# A nanobody against a bacterial MoaD/ThiS family protein

The target is a small bacterial protein of the MoaD/ThiS family, whose members typically serve as sulfur carriers. The site is a largely helical surface with adjoining loops and the edge of a strand.

Target sequence: MAVVEFLGDLRKAAGRSTLDLEAGSVSGLLAALGNAISVQFASLLFNDGALQPDVEVLVNGRNIEFLQGLETDLGPTDRVTIFYSGVRGFPGG

Starting nanobody: QVQLAETGGGLVQPGGARTLSCAASESDISTFIVGWYRQAPGKPRELVAEISSLGGTNYGDSLKGRFTISRDNAANTVNLQMNNLAPEDTALYYCNAKRYTEVGLLSYWGQGTQVTVSS

Modelled complex:
């Protein structure tokens, strides 16, 4: 089970801070989130094979843009963090 | 493949209640999003309610809190409790089970069960 962490407004949208899911890849994880939480939540993150423009995904602290993108492999000890761009960087944080 | 069977339809008086049941065979639907849809004559099919695998629910706008969706994973069923039924609730009610995968959406439909509300 990978651990998924939601930050900022996505935490409110997901209705939780973390979730454990089975997934072999980031794209599989995003599909699993839709099935587990809601279709509406999945559409905030992902549409037709692509991340929404302002959504950031980290695997163990590293943005998937520096890995294999949505095809990045996941294992049972991985931590995936999902948030909107710009939320982490400055005010209050 | 997933085969879905709806039960619980029939004639009901205005103000009455009904529970529709969607039972799956051939496959476990506990990891699916399961929903109830309805179609009245001459109208498009519309969402009534859907429930995610963790129990998150979404209801159609026009139901005014009268309907409740629930799932029983041990029985491999999803139920729709309908209360205070009115003639505008007359429709063919369909069960849908869907699951997002990394390569696409799996989606399966039942044949439907008729609910008719008349005085």
């Amino acid at each position: 089970m990978a651990v998924v962490e939601f930050l900022g407004d996505l935490r409110k949208a997901a209705g939780r801070s973390t979730l454990d899911l089975e997934a072999g890849s980031v794209s599989g994880l995003l599909a699993a989130l839709g099935n587990a939480i809601s279709v509406q939540f999945a559409s905030l993150l992902f549409n037709d094979g692509a991340l929404q423009p302002d959504v950031e995904v980290l695997v163990n602290g590293r943005n998937i843009e520096f890995l294999q993108g949505l095809e990045t492999d996941l294992g049972p000890t991985d931590r995936v963090t999902i948030f909107y761009s710009g939320v982490r960087g400055f005010p209050g944080g | 493949q997933v085969q879905l069977a709806e039960t619980g339809g029939g004639l009901v008086q205005p103000g009455g209640a009904r529970t529709l049941s969607c039972a799956a065979s051939e496959s476990d639907i506990s990891t699916f999003i399961v929903g109830w849809y309805r179609q009245a004559p001459g109208k498009p099919r519309e969402l009534v309610a859907e429930i995610s695998s963790l129990g998150g629910t979404n209801y159609g706008d026009s139901l005014k809190g009268r309907f409740t969706i629930s799932r029983d994973n041990a029985a491999n069923t999803v139920n729709l409790q309908m209360n205070n039924l009115a003639p505008e609730d007359t429709a063919l009610y369909y069960c849908n089970a869907k699951r997002y995968t990394e390569v696409g959406l799996l989606s399966y439909w039942g044949q439907g069960t008729q609910v008719t509300v008349s005085s």

Residues are numbered sequentially along each chain, not by an antibody scheme. Every structure and binding effect here is computed, so however plausible, none has been measured.

In the starting model, the binder's CDR2 residues Ser52, Ser53 and Leu54 hydrogen-bond to the target backbone from Asn35 to Ile37. Ile33 of CDR1 rests on target Asn35, while Tyr100 and Glu102 of CDR3 cover the stretch from target Ser25 to Val39. Each candidate is made from the running best, initially this design. Replacements are always on the binder, and the residues they touch are the target's.

## 1. Asn58→Asp, Tyr100→Phe and Glu102→Asp

In CDR2, Asn58 grazes Gln40. Tyr100 packs against Ala31, Asn35 and Val39, and Glu102 hydrogen-bonds to Ser25, Ser27 and the Gly28 backbone. Predicted affinity decreases relative to the running best. Asp58 gains a hydrogen bond to Gln40, Phe100 loses packing on Asn35, and Asp102 merely rests on Ser27. The shorter acid probably cannot reach its partners, though no replacement is tested alone.

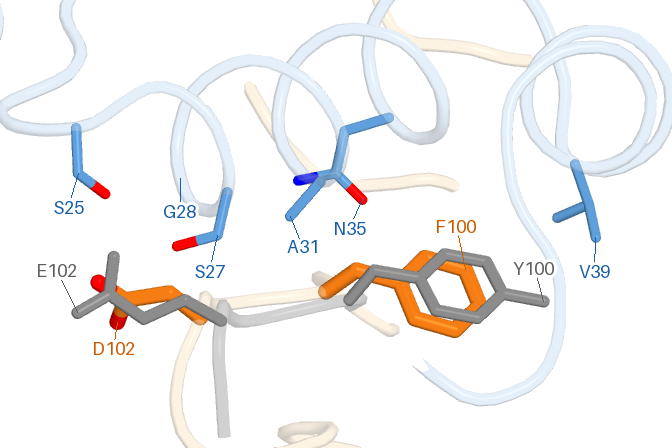
Tyr100→Phe and Glu102→Asp beside target Ser25, Ser27, Ala31 and Val39, with old side chains gray, new ones orange and target residues blue. Throughout, dashed lines are the polar contacts of just the one model drawn; some don't hold up in repeat predictions, and the text doesn't count them.

## 2. Glu50→Tyr

Glu50 of CDR2 makes only marginal contact with Gln40. The replacement diminishes predicted binding. Tyr50 packs on Val39 and hydrogen-bonds to Gln40, so the added contacts do not explain the loss.

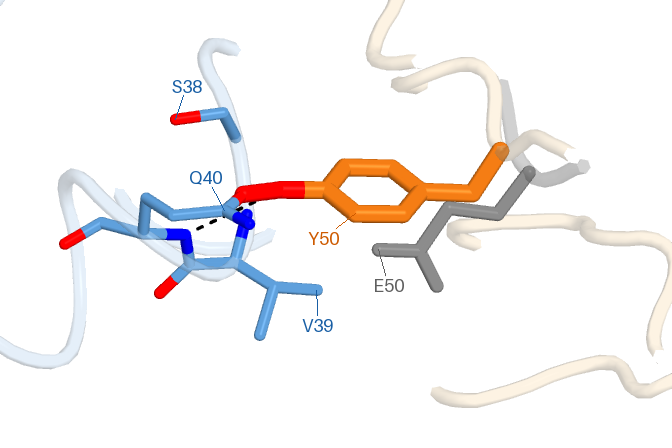
Glu50→Tyr beside target Ser38, Val39 and Gln40.

## 3. Ser52→Ala, Leu54→Asp and Arg99→His

Ser52 hydrogen-bonds to the backbone of Ala36 and Ile37, Leu54 lies against Leu19 and Ala36, and Arg99 of CDR3 brushes Asn35. This candidate is predicted to be much the weaker binder, and no reliable complex emerges. Removing a bonding hydroxyl and putting an acid against nonpolar residues are both plausible causes.

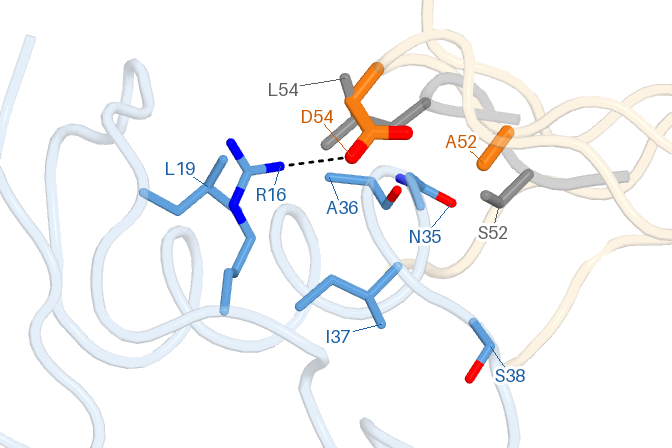
Leu54→Asp and Ser52→Ala near target Leu19, Ala36 and Ile37.

## 4. Leu54→Val

Besides packing on Leu19 and Ala36, Leu54 shares a main-chain hydrogen bond with Ala36. The calculations indicate that valine disfavors complex formation. It still touches Ala36 but loses Leu19 and the hydrogen bond. Ser52 and Ser53 gain contacts around Asn35 and Ala36, while Ser52 releases Ile37. Valine appears too short to reach the target's strand.

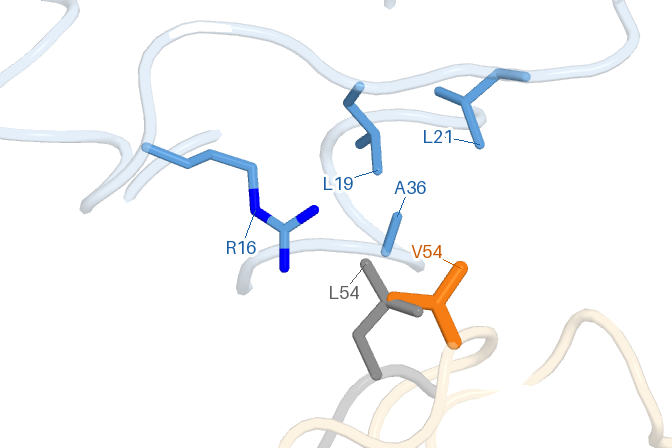
Leu54→Val with target Arg16, Leu19, Leu21 and Ala36.

## 5. Glu102→Lys

Glu102 sits on Ser27 and Gly28, hydrogen-bonding to both and to Ser25. With lysine, predicted binding is down against the running best. Lys102 forms a salt bridge with Glu71, and binder Ile33 picks up Val39, but the original hydrogen bonds vanish. Serine hydroxyls and a backbone amide at the start of a helix probably suit a carboxylate better than an amine.

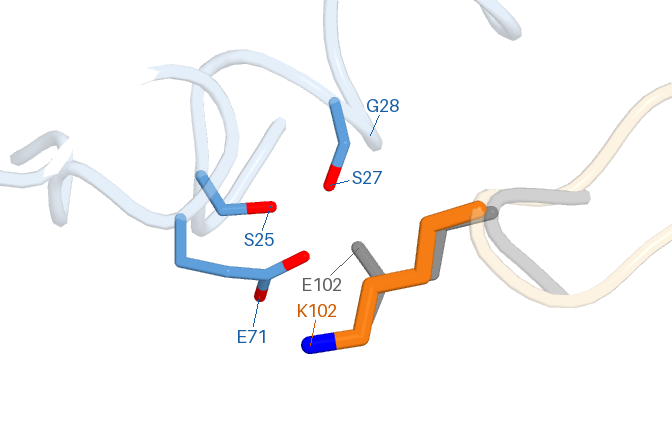
Glu102→Lys among target Ser25, Ser27, Gly28 and Glu71.

## 6. Leu54→Arg and Arg99→Leu

Leu54 contacts Leu19 and Ala36, whereas Arg99 hardly meets Asn35. The candidate is predicted to be a far better binder and becomes the running best. Arg54 keeps the Ala36 packing, gives up Leu19 and the main-chain bond, and hydrogen-bonds to the Asp20 backbone. Leu99 remains peripheral. Elsewhere, binder Ile33 gains Val39, and Tyr100 gains Gly34 and Ala42. Closer seating on the helices may underlie the gain, which cannot be assigned to either replacement.

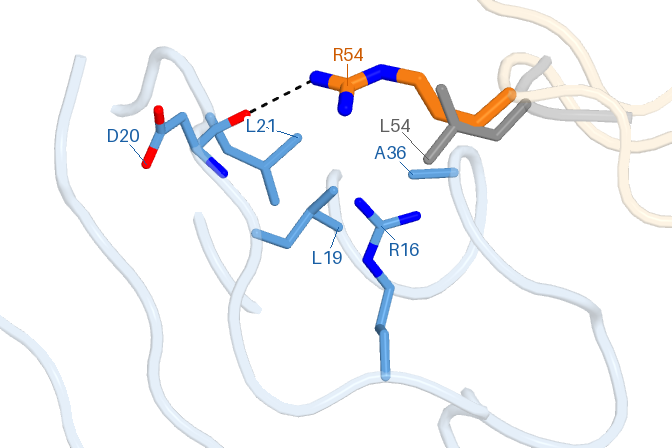
Leu54→Arg with target Leu19, Asp20 and Ala36.

## 7. Ser53→Leu

Ser53 hydrogen-bonds to the Asn35 backbone through its main chain and its hydroxyl. Computed affinity falls sharply relative to the running best. Leu53 retains the main-chain bond and packs on Asn35, but the hydroxyl's bond is gone, and binder Glu102 loses its bond to Ser27. Nonpolar bulk seems a poor substitute for a small donor here.

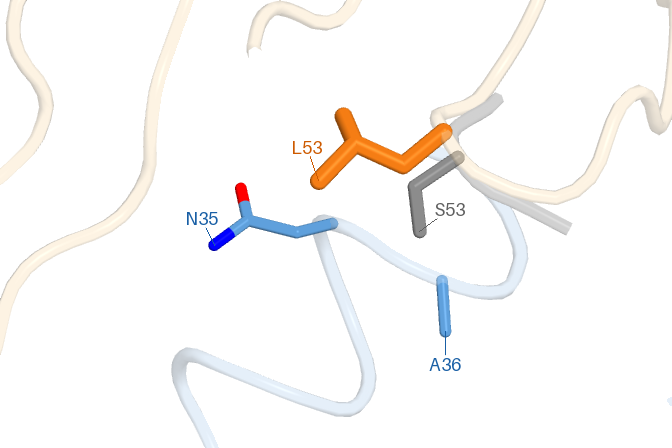
Ser53→Leu beside target Asn35 and Ala36.

## 8. Ile33→Tyr and Arg54→Leu

Ile33 packs on Asn35 and Val39, while Arg54 touches Ala36 and bonds to the Asp20 backbone. Predicted binding is greatly diminished, with no dependable pose. Since leucine at 54 is compatible with the starting complex, crowding by the tyrosine ring is the likelier cause, though it is not isolated.

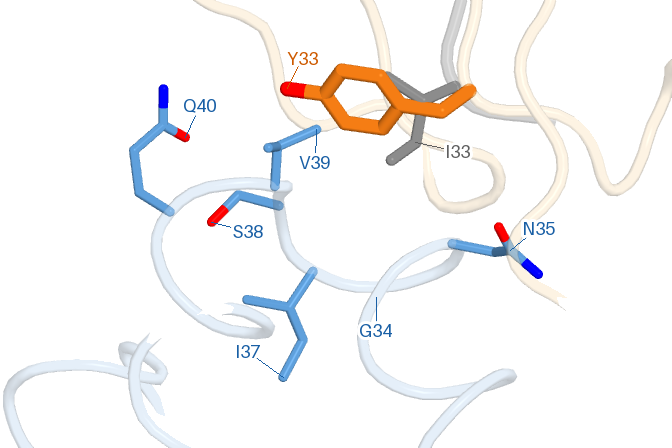
Ile33→Tyr near target Asn35, Ser38 and Val39.

## 9. Tyr100→Ser

Tyr100 now spreads over Ala31, Gly34, Asn35, Val39, Ala42 and Phe46. The serine candidate is the weaker binder by a wide margin in the prediction. Its backbone still hydrogen-bonds to Asn35, but it packs only on Ala31. A small polar side chain probably suits this mostly nonpolar patch badly.

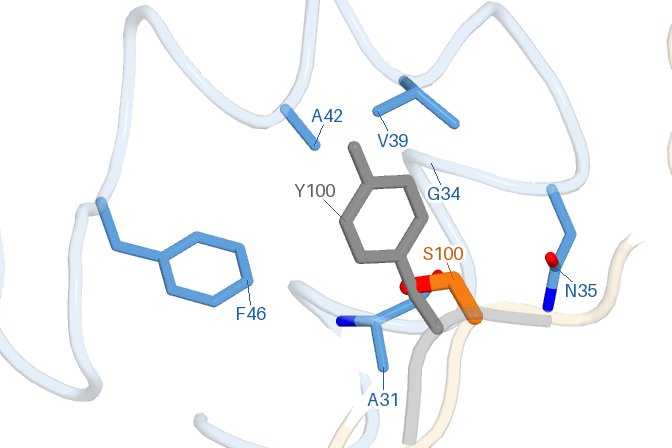
Tyr100→Ser facing target Ala31, Val39, Ala42 and Phe46.

## 10. Leu99→Arg, Tyr100→Phe and Glu102→Asp

Leu99 skims Asn35, Tyr100 covers the nonpolar patch, and Glu102 bonds to Ser25, Ser27 and Gly28. Together, the replacements are calculated to strongly disfavor complex formation, and the binder finds no trustworthy placement. As in candidate 1, the shortened acid is a suspect, but it again comes paired with Phe100.

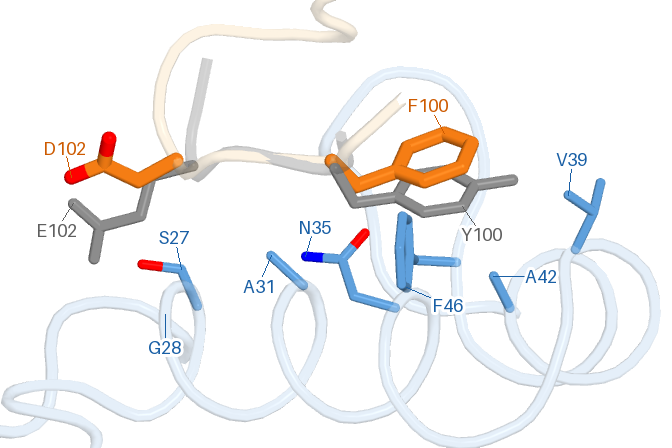
Tyr100→Phe and Glu102→Asp laid onto the earlier design's pose, near target Ser27, Gly28, Ala31 and Val39.

## 11. Ser52→Pro, Ser53→Asp and Leu99→Val

Ser52 and Ser53 hold the backbone from Asn35 to Ile37, and Leu99 lies at the fringe by Asn35. Predicted binding is far down, and the model settles on no convincing complex. Proline restricts the loop, and aspartate would face backbone carbonyls without being able to donate to them. Either could account for the result.

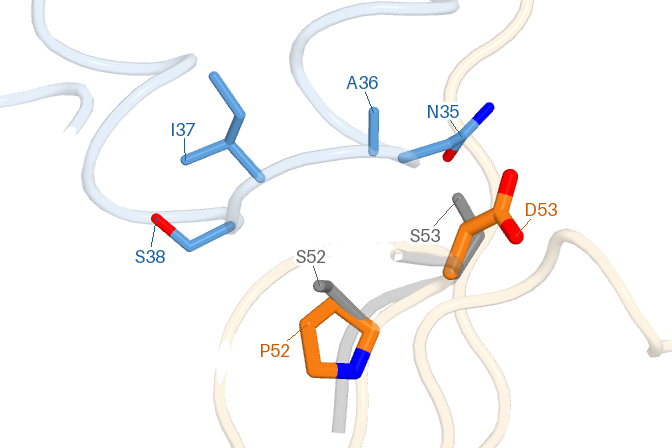
Ser52→Pro and Ser53→Asp along target Asn35 to Ser38.

## 12. Thr31→Asn, Arg54→Leu and Gly56→Leu

Thr31 of CDR1 grazes Asn35, Arg54 contacts Asp20 and Ala36, and Gly56 of CDR2 scarcely reaches Ile37. This candidate is a better predicted binder and takes over as the running best, retaining Leu99. Asn31 stays marginal, Leu54 regains Leu19, and Leu56 packs on Ile37. Binder Glu50 engages Val39 and Ser52 packs on Ala36, while Tyr100 lets go of Val39 and Phe46. Added nonpolar contact by CDR2 may be responsible, and Arg54 appears dispensable.

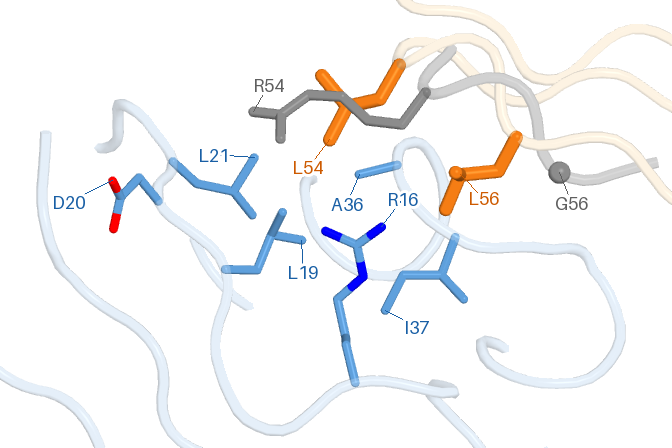
Arg54→Leu and Gly56→Leu near target Leu19, Asp20, Ala36 and Ile37.

## 13. Asn31→Thr, Leu99→Arg and Tyr100→Phe

Asn31 and Leu99 only brush Asn35, while Tyr100 packs on Ala31, Gly34, Asn35 and Ala42. Predicted affinity roughly matches the running best, which stays in place. Phe100 adds Val39 and Phe46, binder Glu50 loses Val39, and positions 31 and 99 remain peripheral. The tyrosine hydroxyl seems unnecessary, which points further toward Asp102 in candidates 1 and 10.

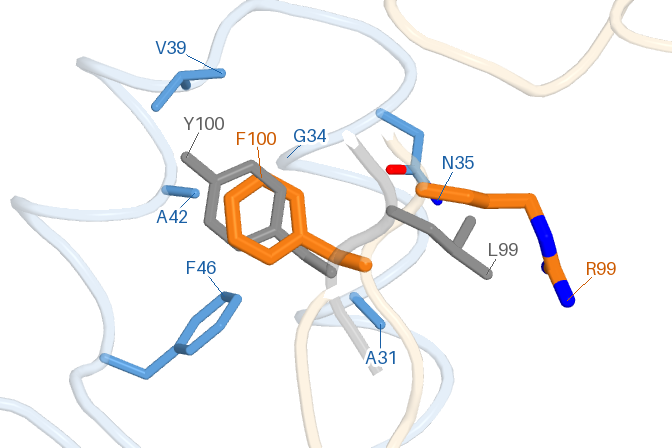
Tyr100→Phe and Leu99→Arg with target Asn35, Val39, Ala42 and Phe46.

## 14. Glu50→Lys, Asn58→His and Tyr100→Leu

Glu50 packs on Val39 and bonds to its backbone, Asn58 skirts Ile37 and Ser38, and Tyr100 lies between Ala31 and Ala42. Predicted binding is essentially unaffected, and the candidate is not kept. Lys50 and His58 make no lasting contact, and binder Ile33 and Ser52 also lose packing. Leu100 keeps only Ala31 and the backbone bond to Asn35, just as serine does. The contacts do not explain this tolerance, though leucine's nonpolar character may help.

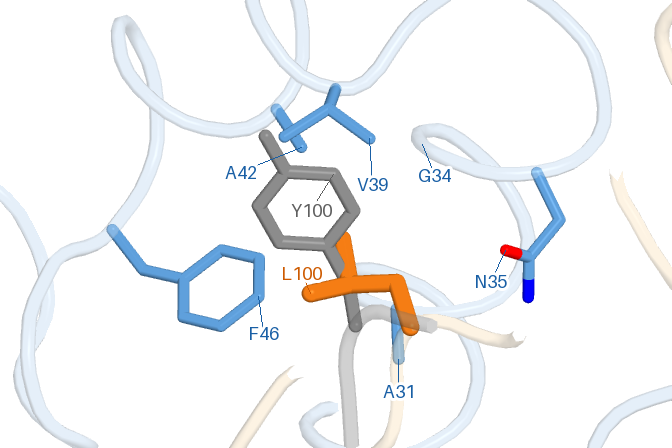
Tyr100→Leu facing target Ala31, Asn35 and Val39.

## 15. Tyr100→Val

Tyr100 rests on Ala31, Gly34, Asn35 and Ala42, with a backbone bond to Asn35. The valine candidate is predicted to be the stronger binder and becomes the running best. Val100 keeps that bond and trades Ala42 for Val39. Binder Glu50 loses its hold on Val39, and Glu102 its bond to Ser25. A compact nonpolar side chain may fit the helical surface more comfortably than a ring, although the contacts alone show no clear advantage.

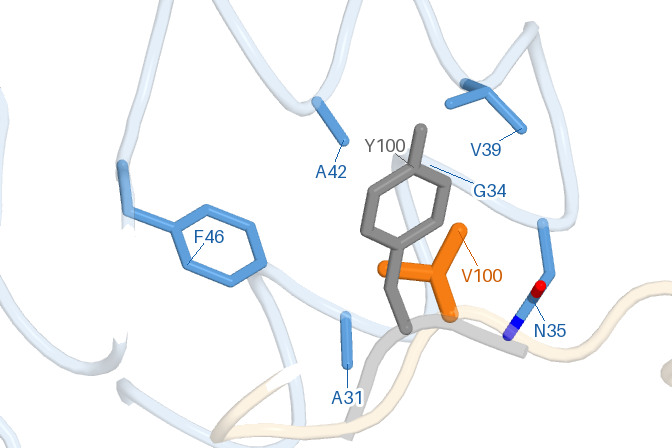
Tyr100→Val with target Ala31, Gly34, Asn35, Val39 and Ala42.

## 16. Ser52→Ile

Ser52 packs on Ala36 and hydrogen-bonds to its backbone. The calculations find that isoleucine heavily disfavors complex formation. Ile52 packs on Ala36 and Ile37 but cannot replace the hydrogen bond. Binder Ser53 also loses its bond to Ala36, and Ile33 loses Ser38. The branched side chain probably pushes the loop off the target backbone.

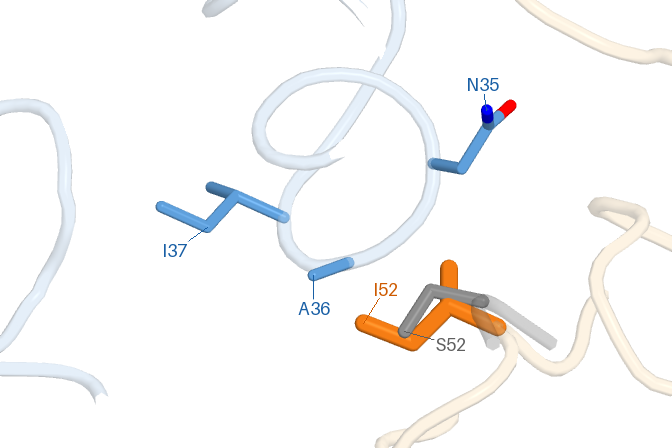
Ser52→Ile beside target Asn35, Ala36 and Ile37.

## 17. Leu56→Val and Val100→Tyr

Leu56 now only lightly touches Arg16, Ala36 and Ile37, and Val100 packs on Ala31, Gly34, Asn35 and Val39. Modelled binding is down steeply against the running best. Val56 packs on Ile37, Tyr100 extends to Ala42 and Phe46, and binder Glu102 recovers Ser25. However, Ser53 loses its bond to Ala36, and Ile33 loses Ser38. Undoing Val100 probably contributes, but the contacts do not account for so large a drop.

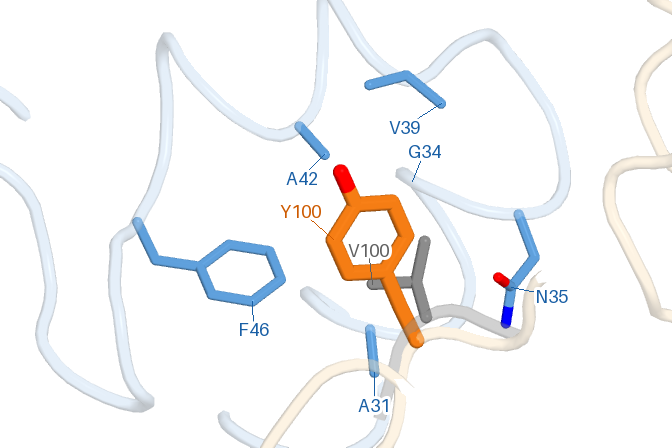
Val100→Tyr facing target Ala31, Val39, Ala42 and Phe46.

## 18. Ser52→Leu, Val100→Tyr and Thr101→Ala

Ser52 bonds to Ala36, Val100 sits between Ala31 and Val39, and Thr101 of CDR3 grazes Ala31 and Phe46. The candidate is predicted to be a far worse binder, without a credible docked structure. Given the isoleucine result, bulk at 52 is the leading suspect, while the effect of Ala101 is unknown.

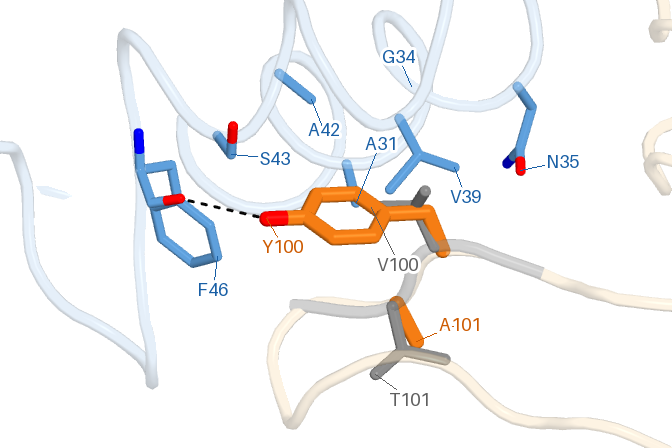
Val100→Tyr and Thr101→Ala near target Ala31, Val39, Ala42 and Phe46.

## 19. Ser52→Gly and Val100→Tyr

Ser52 supplies packing and a hydrogen bond at Ala36, and Val100 covers Ala31, Gly34, Asn35 and Val39. Predicted affinity is lower than that of the running best. Gly52 barely reaches Asn35 and Ala36, binder Ser53 loses its Ala36 bond, and Tyr100 swaps Val39 for Ala42. Binder Glu50 gains Ser38 and Val39, and Leu56 gains Arg16, evidently without compensating. Restoring tyrosine could explain the decline by itself, so the cost of glycine is uncertain.

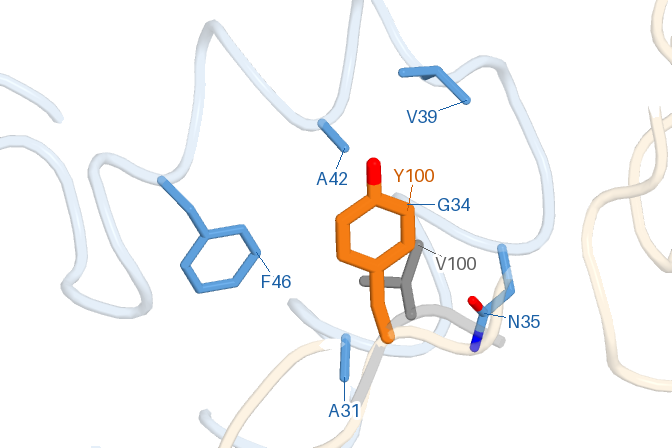
Val100→Tyr with target Ala31, Gly34, Asn35, Val39 and Ala42.

## The final design

Candidate 15 is the overall best, carrying Thr31→Asn, Gly56→Leu, Arg99→Leu and Tyr100→Val. It is predicted to bind far better than the starting nanobody, and its interface is modelled with confidence.

Final sequence: QVQLAETGGGLVQPGGARTLSCAASESDISNFIVGWYRQAPGKPRELVAEISSLGLTNYGDSLKGRFTISRDNAANTVNLQMNNLAPEDTALYYCNAKLVTEVGLLSYWGQGTQVTVSS

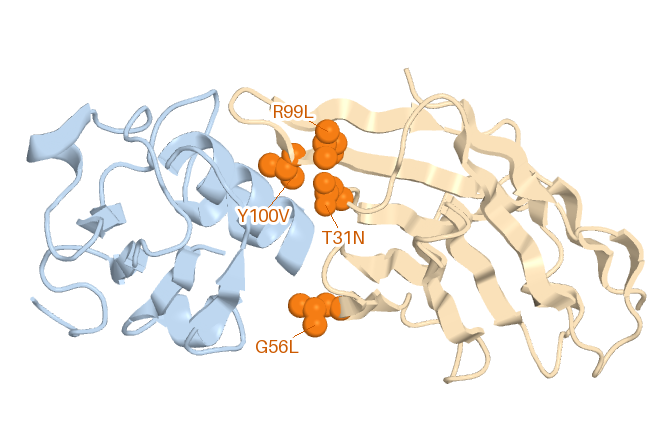
The whole final complex, with the target pale blue, the binder pale orange and side chains that differ from the start as orange spheres.

## What this target wants

The predictions favor small hydrogen-bond donors against the target backbone at Asn35 and Ala36, supplied by binder Ser52 and Ser53. Beside them, position 54 does well with enough length to reach the target's strand, as leucine does at Leu19. Binder Leu56 may help near target Ile37, but its role, like those of Asn31 and Leu99, is never isolated.

On the helical face, the predictions favor a compact nonpolar residue at binder position 100, with valine preferred to tyrosine and its backbone bonded to target Asn35. Binder Ile33 and Leu105 add packing around target Val39. At 102, they favor glutamate, which reaches target Ser27 and Gly28.

They disfavor bulky nonpolar residues at 52 or 53, valine at 54, serine at 100, lysine at 102 and tyrosine at 50. Tyrosine at 33 and aspartate at 54 or 102 also look unfavorable, though only in combinations. Extra contacts alone are a poor guide to predicted affinity here, especially when they come at the expense of the serines' hydrogen bonds.